The starting design is a nanobody (VHH) modelled against a polyketide cyclase from Pseudomonadota. Every structure here is a prediction, and every gain or loss in binding is a computer model's judgment, with nothing measured.

Target sequence, possibly one domain of the protein: MFLRRSSAALVLGISATAFAQSPAPTAAQRALIDLHYSAYGVAGDAAKIFPQTTTPDFQSCGANGSDCQGREPLAGQLGGIKKGLPDMKWEVLEVIAAGDRIIVRGQGSGTPAGPFFGVPHTGRSFKVMSIDIHTLRDGKIAYTHHLEDWAGAIRQLTGQPGH

Starting nanobody: QVQLVESGGGLVQAGGSLRLSCAASGFTISDAVPAWYRQAPGKEREWVAAILDDDSDPRYADSVKGRFTISRDNAKNTVYLQMNSLKPEDTAVYYCNVARIGRSGSLLMYWGQGTQVTVSA

Residues are numbered sequentially along each chain, without an antibody numbering scheme.

The nanobody meets the target in three main places. The first is a target loop running from G114 to P120, which lies against the binder's framework W47, V33 of CDR1, and A50, L52 and R59 of CDR2. CDR3 reaches the same loop through A99, L107 and M109. The second is a target helix bearing Q77, G80, I81 and K83, met by the binder's M109 and framework residues R45 and W111. The third is the target loop around D67, which forms hydrogen bonds with R103 and S104 of CDR3.

Each candidate makes one change to the reference, meaning the best design so far. At first, that is the starting nanobody.

## Candidate 1: S104P

The binder's S104, in CDR3, rests against target G62, A63 and D67, and hydrogen-bonds to D67 through both backbone and side chain. What happens with proline here?

Result: The modelled interface deteriorates. Proline still touches G62 and A63, but every contact with D67 is gone. It has neither a hydroxyl nor a backbone NH to offer the aspartate, which probably explains the loss.

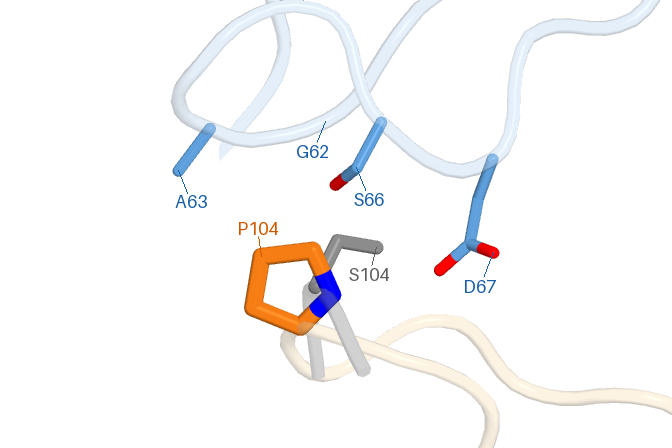
S104P near target G62, A63, S66 and D67, with the old side chain in gray, the new one in orange and target residues in blue. Dashes in these pictures mark polar contacts in a single prediction; the text follows the consensus of the predictions, so the two can differ.

## Candidate 2: G105L

Next along CDR3, G105 only grazes target W150. How does the design respond to a leucine side chain?

Result: The score is essentially unchanged. Leucine merely brushes target L147, E148 and W150. The binder's S104 gains hydrogen bonds to the backbone of target A63 and S66, and its L107 meets target I81, without any net benefit. The leucine seems to find room but little to grip.

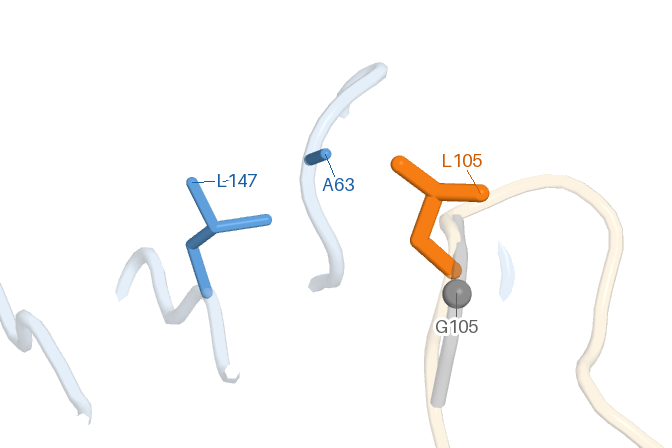
G105L, shown with target A63 and L147.

## Candidate 3: R59Y

R59 in CDR2 lies against target P120. What does exchanging its long, charged side chain for tyrosine do?

Result: The two designs come out level in the prediction. Tyrosine touches both P115 and P120, while the binder's I101 and L107 pick up target F117 and I81, respectively. Aromatic rings often sit well against proline, but here the ring appears to be no more than an adequate substitute.

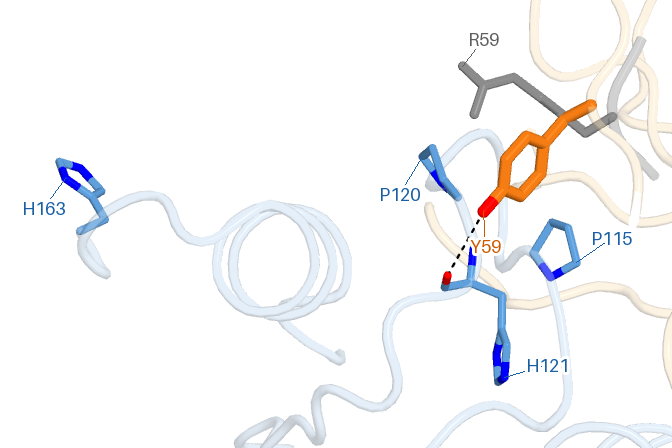
R59Y beside target P115, P120, H121 and H163.

## Candidate 4: R103Y

R103 in CDR3 engages the target through a backbone hydrogen bond to D67. How does tyrosine compare at this position?

Result: It is inferior by the score. The backbone bond survives, so the contacts do not explain the drop. One possibility is that arginine's positive charge is useful near the acidic D67, even without a direct salt bridge.

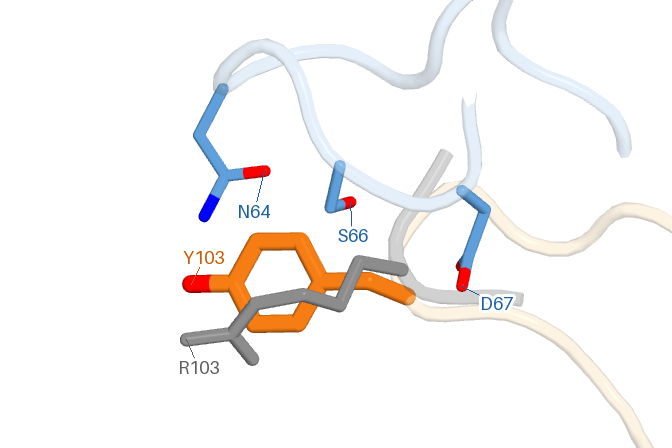
R103Y near target N64, S66 and D67, with the old binder laid onto the new pose.

## Candidate 5: L108F

L108 in CDR3 makes only glancing contact with target Q77 and F117. What comes of replacing it with phenylalanine?

Result: The modelled interface improves, and L108F is carried forward in the new reference. The ring lies against target D67, Q69 and Q77. Elsewhere, the binder's I101 gains target F117 and L107 gains I81, while M109 loses F117. A broad, flat side chain probably spans the space between the D67 loop and the helix better than leucine does.

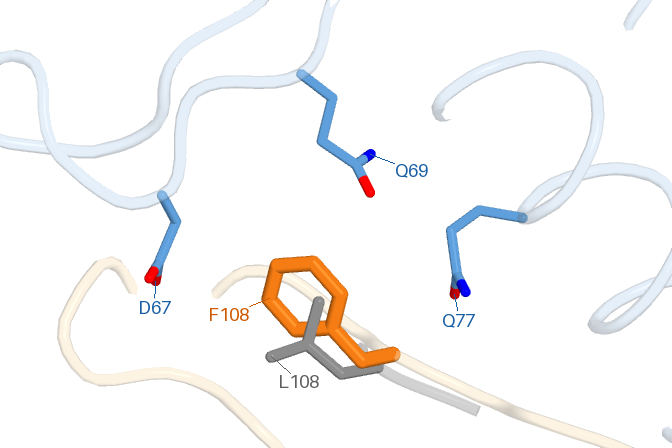
L108F with target D67, Q69 and Q77.

## Candidate 6: M109K

In the reference, M109 of CDR3 sits against G80 and I81 of the target helix, and its backbone hydrogen-bonds to Q77. Lysine is similarly long and flexible but carries a charge. How does it fare?

Result: The calculation strongly disfavors it. The model cannot place this nanobody on the target with confidence, so there are no new contacts to interpret. A likely cause is the cost of putting a charge against a nonpolar surface that methionine suits well.

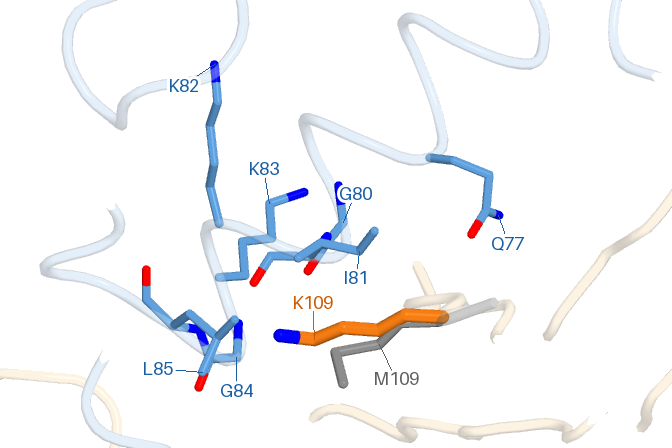
M109K laid onto the earlier design's pose, beside target Q77 and the stretch from G80 to L85.

## Candidate 7: Y110R

The neighboring CDR3 residue, Y110, leans on target Q77. What is the effect of arginine in its place?

Result: This candidate falls far behind in the prediction. Arginine makes no consistent contact with the target. The binder's F108 also loses target D67 and Q77, and framework Y37 loses A113, although M109 regains F117. These wider losses suggest that tyrosine helps hold the end of CDR3 in shape, besides touching the helix.

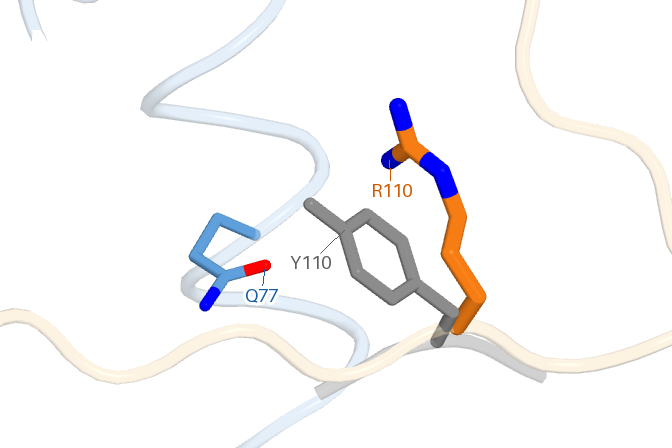
Y110R next to target Q77.

## Candidate 8: A99Y

A99, near the start of CDR3, sets its small methyl group against target F117. What happens when it becomes tyrosine?

Result: The change is disfavored by the calculation. Tyrosine hydrogen-bonds to the backbone of target P115 and touches F116, but this position no longer rests on F117, and the binder's L107 loses target I81. The larger side chain may disturb a close fit, costing more than the new bond returns.

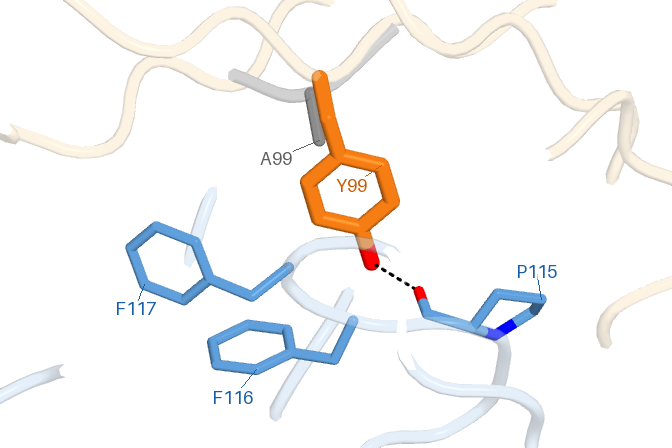
A99Y among target P115, F116 and F117.

## Candidate 9: G102H

G102 in CDR3 has only a faint contact with target D67. What difference does histidine, a possible hydrogen-bond donor, make?

Result: The prediction barely moves. Histidine does touch and hydrogen-bond to D67, and the binder's I101 reaches target W150. However, S104 loses its backbone bond to D67, so the loop appears to trade one interaction with the aspartate for another.

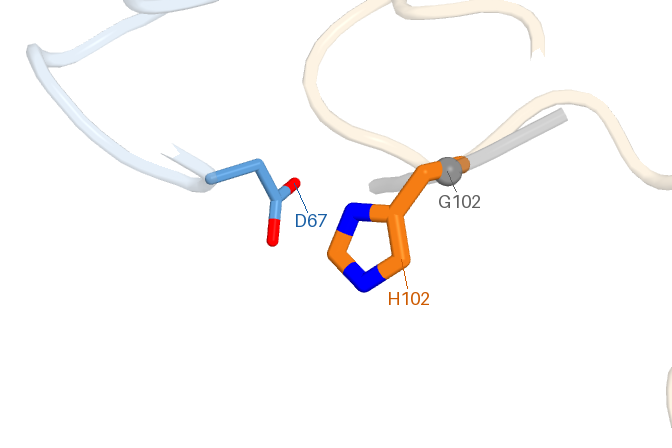
G102H alongside target D67.

## Candidate 10: V33F

In the current reference, V33 of CDR1 only just reaches target F117. How does phenylalanine do here?

Result: It is far superior by the score, and V33F joins L108F in the reference. The new ring lies against target F117 and G118. In CDR3, S106 gains target D67 and M109 gains F116 and F117, while L107 gives up I81. The ring likely fills space that valine leaves open, providing an aromatic partner for F117 and close contact with a glycine that has no side chain in the way.

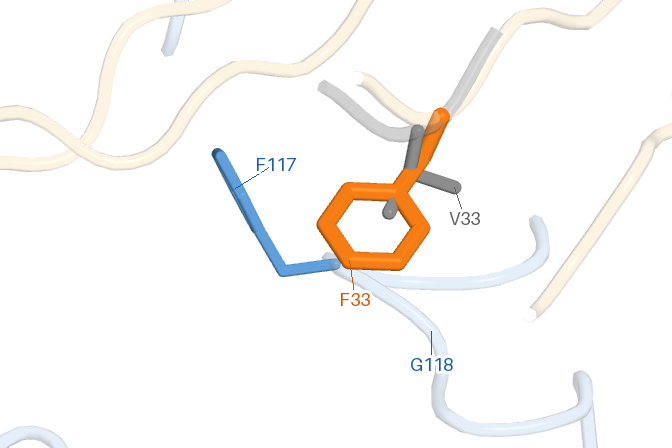
V33F with target F117 and G118.

## Candidate 11: F33I

The binder's F33 now touches target F117 and G118. Isoleucine is also hydrophobic, but smaller and branched. How does it compare?

Result: The modelled interface deteriorates sharply. Isoleucine keeps F117 but misses G118, and the binder's S106 loses its contact with target D67. With valine and isoleucine both well behind phenylalanine, hydrophobicity alone seems insufficient. The reach and flat face of the ring probably matter.

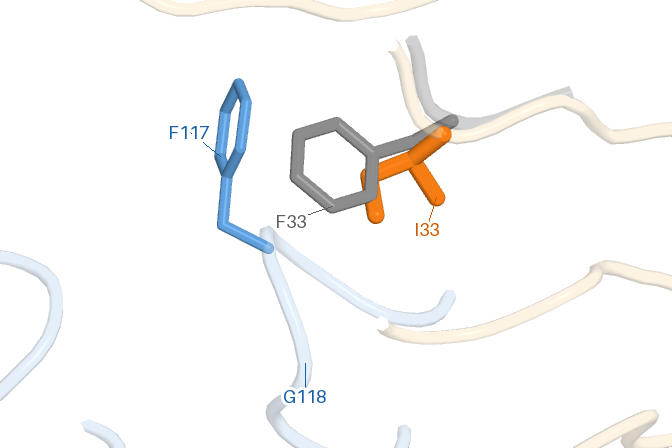
F33I with target F117 and G118.

## Candidate 12: L52I

L52 in CDR2 nestles against target P115, G118 and P120. What follows from swapping it for its isomer, isoleucine?

Result: The calculation has no real preference, and the reference keeps leucine. Isoleucine touches the same three residues, suggesting that this surface accepts a medium-sized nonpolar side chain with either branching pattern.

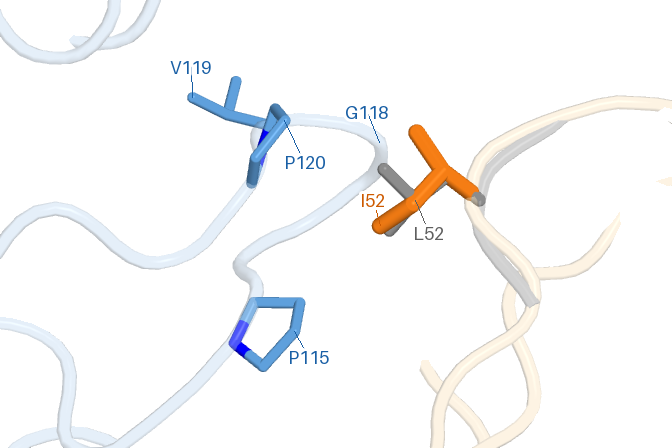
L52I near target P115, G118, V119 and P120.

## Candidate 13: F108Y

At this stage, F108 in CDR3 contacts target D67 and Q77. Tyrosine adds a hydroxyl to the ring. What does that do?

Result: The two are about even by the score, so phenylalanine stays. Tyrosine keeps Q77, while both it and the binder's S106 lose their close fit against D67. Since the hydroxyl gains no hydrogen bond to the target, the shared ring and its contact with Q77 look like the useful features.

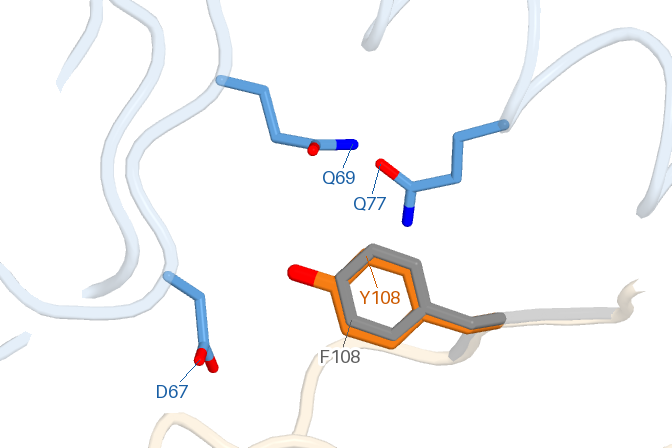
F108Y with target D67, Q69 and Q77.

## Candidate 14: I101V

I101 in CDR3 is one of several binder residues around target F117. How does the design take to valine, one carbon shorter?

Result: The modelled interface holds steady. Valine still reaches F117, so isoleucine's extra carbon apparently contributes little.

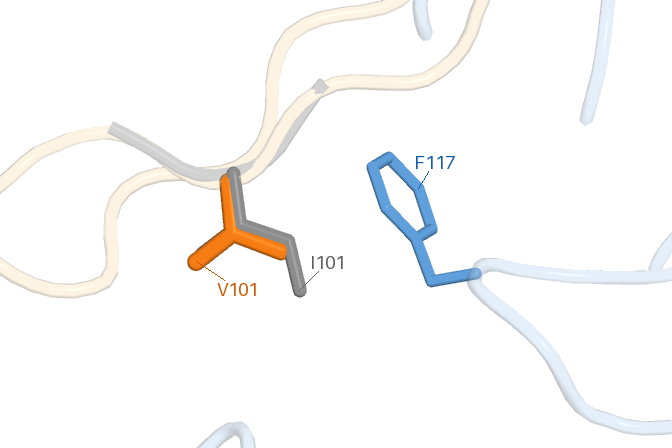
I101V beside target F117.

## Candidate 15: R59L

Back in CDR2, R59 now only skims target P120. What is the outcome with leucine?

Result: Leucine comes out behind in the prediction. It makes firmer contact with P120, but binder residues L52 and S106 lose target P115 and D67, respectively. The backbone hydrogen bond to target Q77 shifts from L107 to M109, and framework R45 meets target K83. Tyrosine was tolerated in an earlier reference, so lost charge alone is an unlikely explanation. A longer side chain with a polar end may suit this position better.

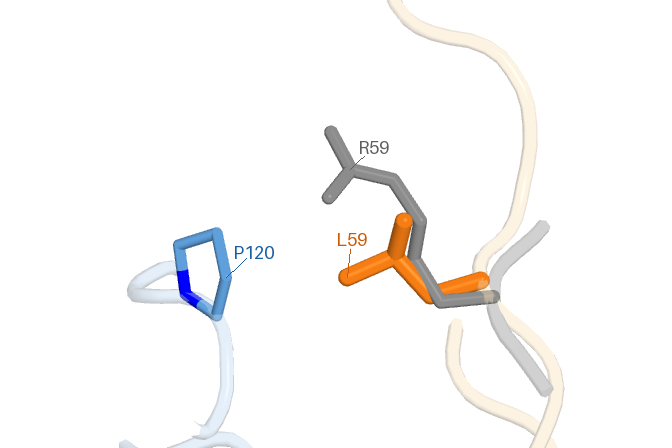
R59L next to target P120.

## Candidate 16: L107M

L107 in CDR3 lies against target F116, F117 and W150, with a backbone hydrogen bond to Q77. How does the unbranched methionine perform?

Result: Neither design is clearly favored by the calculation. Methionine keeps the bond and the contacts with F117 and W150, though it loses F116. This aromatic patch seems to accommodate either nonpolar side chain.

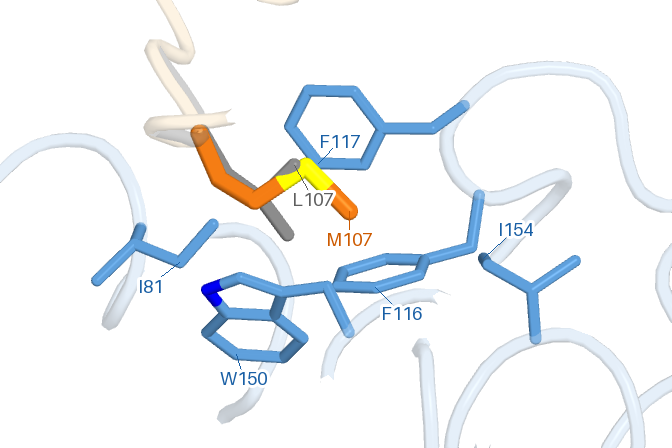
L107M amid target I81, F116, F117, W150 and I154.

## Candidate 17: G105S

G105 in CDR3 sits at the fringe of target D67 and W150. What does a small polar serine change?

Result: The score stays much the same, and glycine is retained. Serine's contacts are just as faint, although the binder's S106 gains a backbone hydrogen bond to D67. As with leucine earlier, the side chain seems to have little to engage.

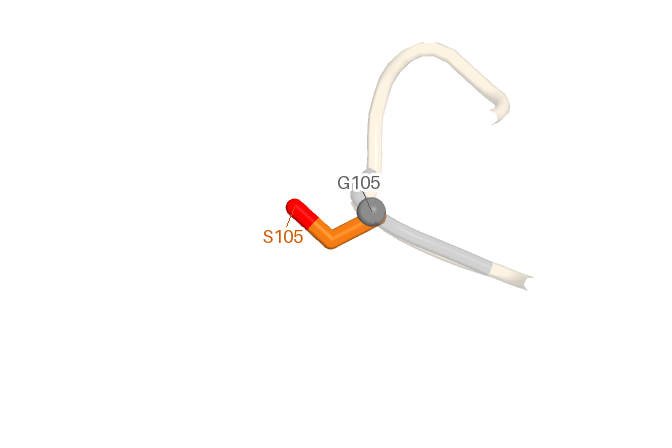
Close-up of G105S, with no target residue near enough to be drawn.

## What this target wants

The best design overall carries V33F and L108F. It comes out far ahead of the starting nanobody in the prediction, and its interface is modelled with confidence.

Final nanobody: QVQLVESGGGLVQAGGSLRLSCAASGFTISDAFPAWYRQAPGKEREWVAAILDDDSDPRYADSVKGRFTISRDNAKNTVYLQMNSLKPEDTAVYYCNVARIGRSGSLFMYWGQGTQVTVSA

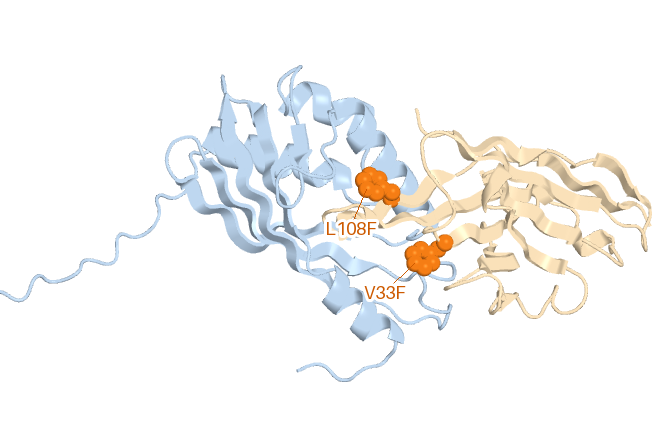
The final complex, with the target in pale blue, the binder in pale orange and side chains that differ from the start as orange spheres.

The predictions favor a binder that surrounds the target's A113 to H121 loop, especially F117, with well-fitted nonpolar side chains. The largest gain comes from phenylalanine at binder position 33, where valine and isoleucine fall well short. Around it, the model prefers alanine to tyrosine at 99, and accepts leucine or isoleucine at 52, isoleucine or valine at 101, and leucine or methionine at 107. The binder's Y37, W47 and A50 also line this loop, though none is varied here.

Along the target helix, the calculation favors an aromatic ring at binder position 108, methionine at 109 and tyrosine at 110, with framework W111 adding contacts to target G80 and K83. At the target's D67 loop, it favors keeping the binder's R103 and the hydrogen-bonding S104. Binder positions 102 and 105 tolerate the changes tried but gain nothing from them.

Above all, the predictions argue against positive charges at binder positions 109 and 110 and against giving up the ring at 33. They also disfavor proline at 104, tyrosine at 99 or 103, and leucine at 59. Extra contacts alone often bring no predicted gain. The changes that come out ahead both place a ring where a smaller nonpolar residue only just reaches the target.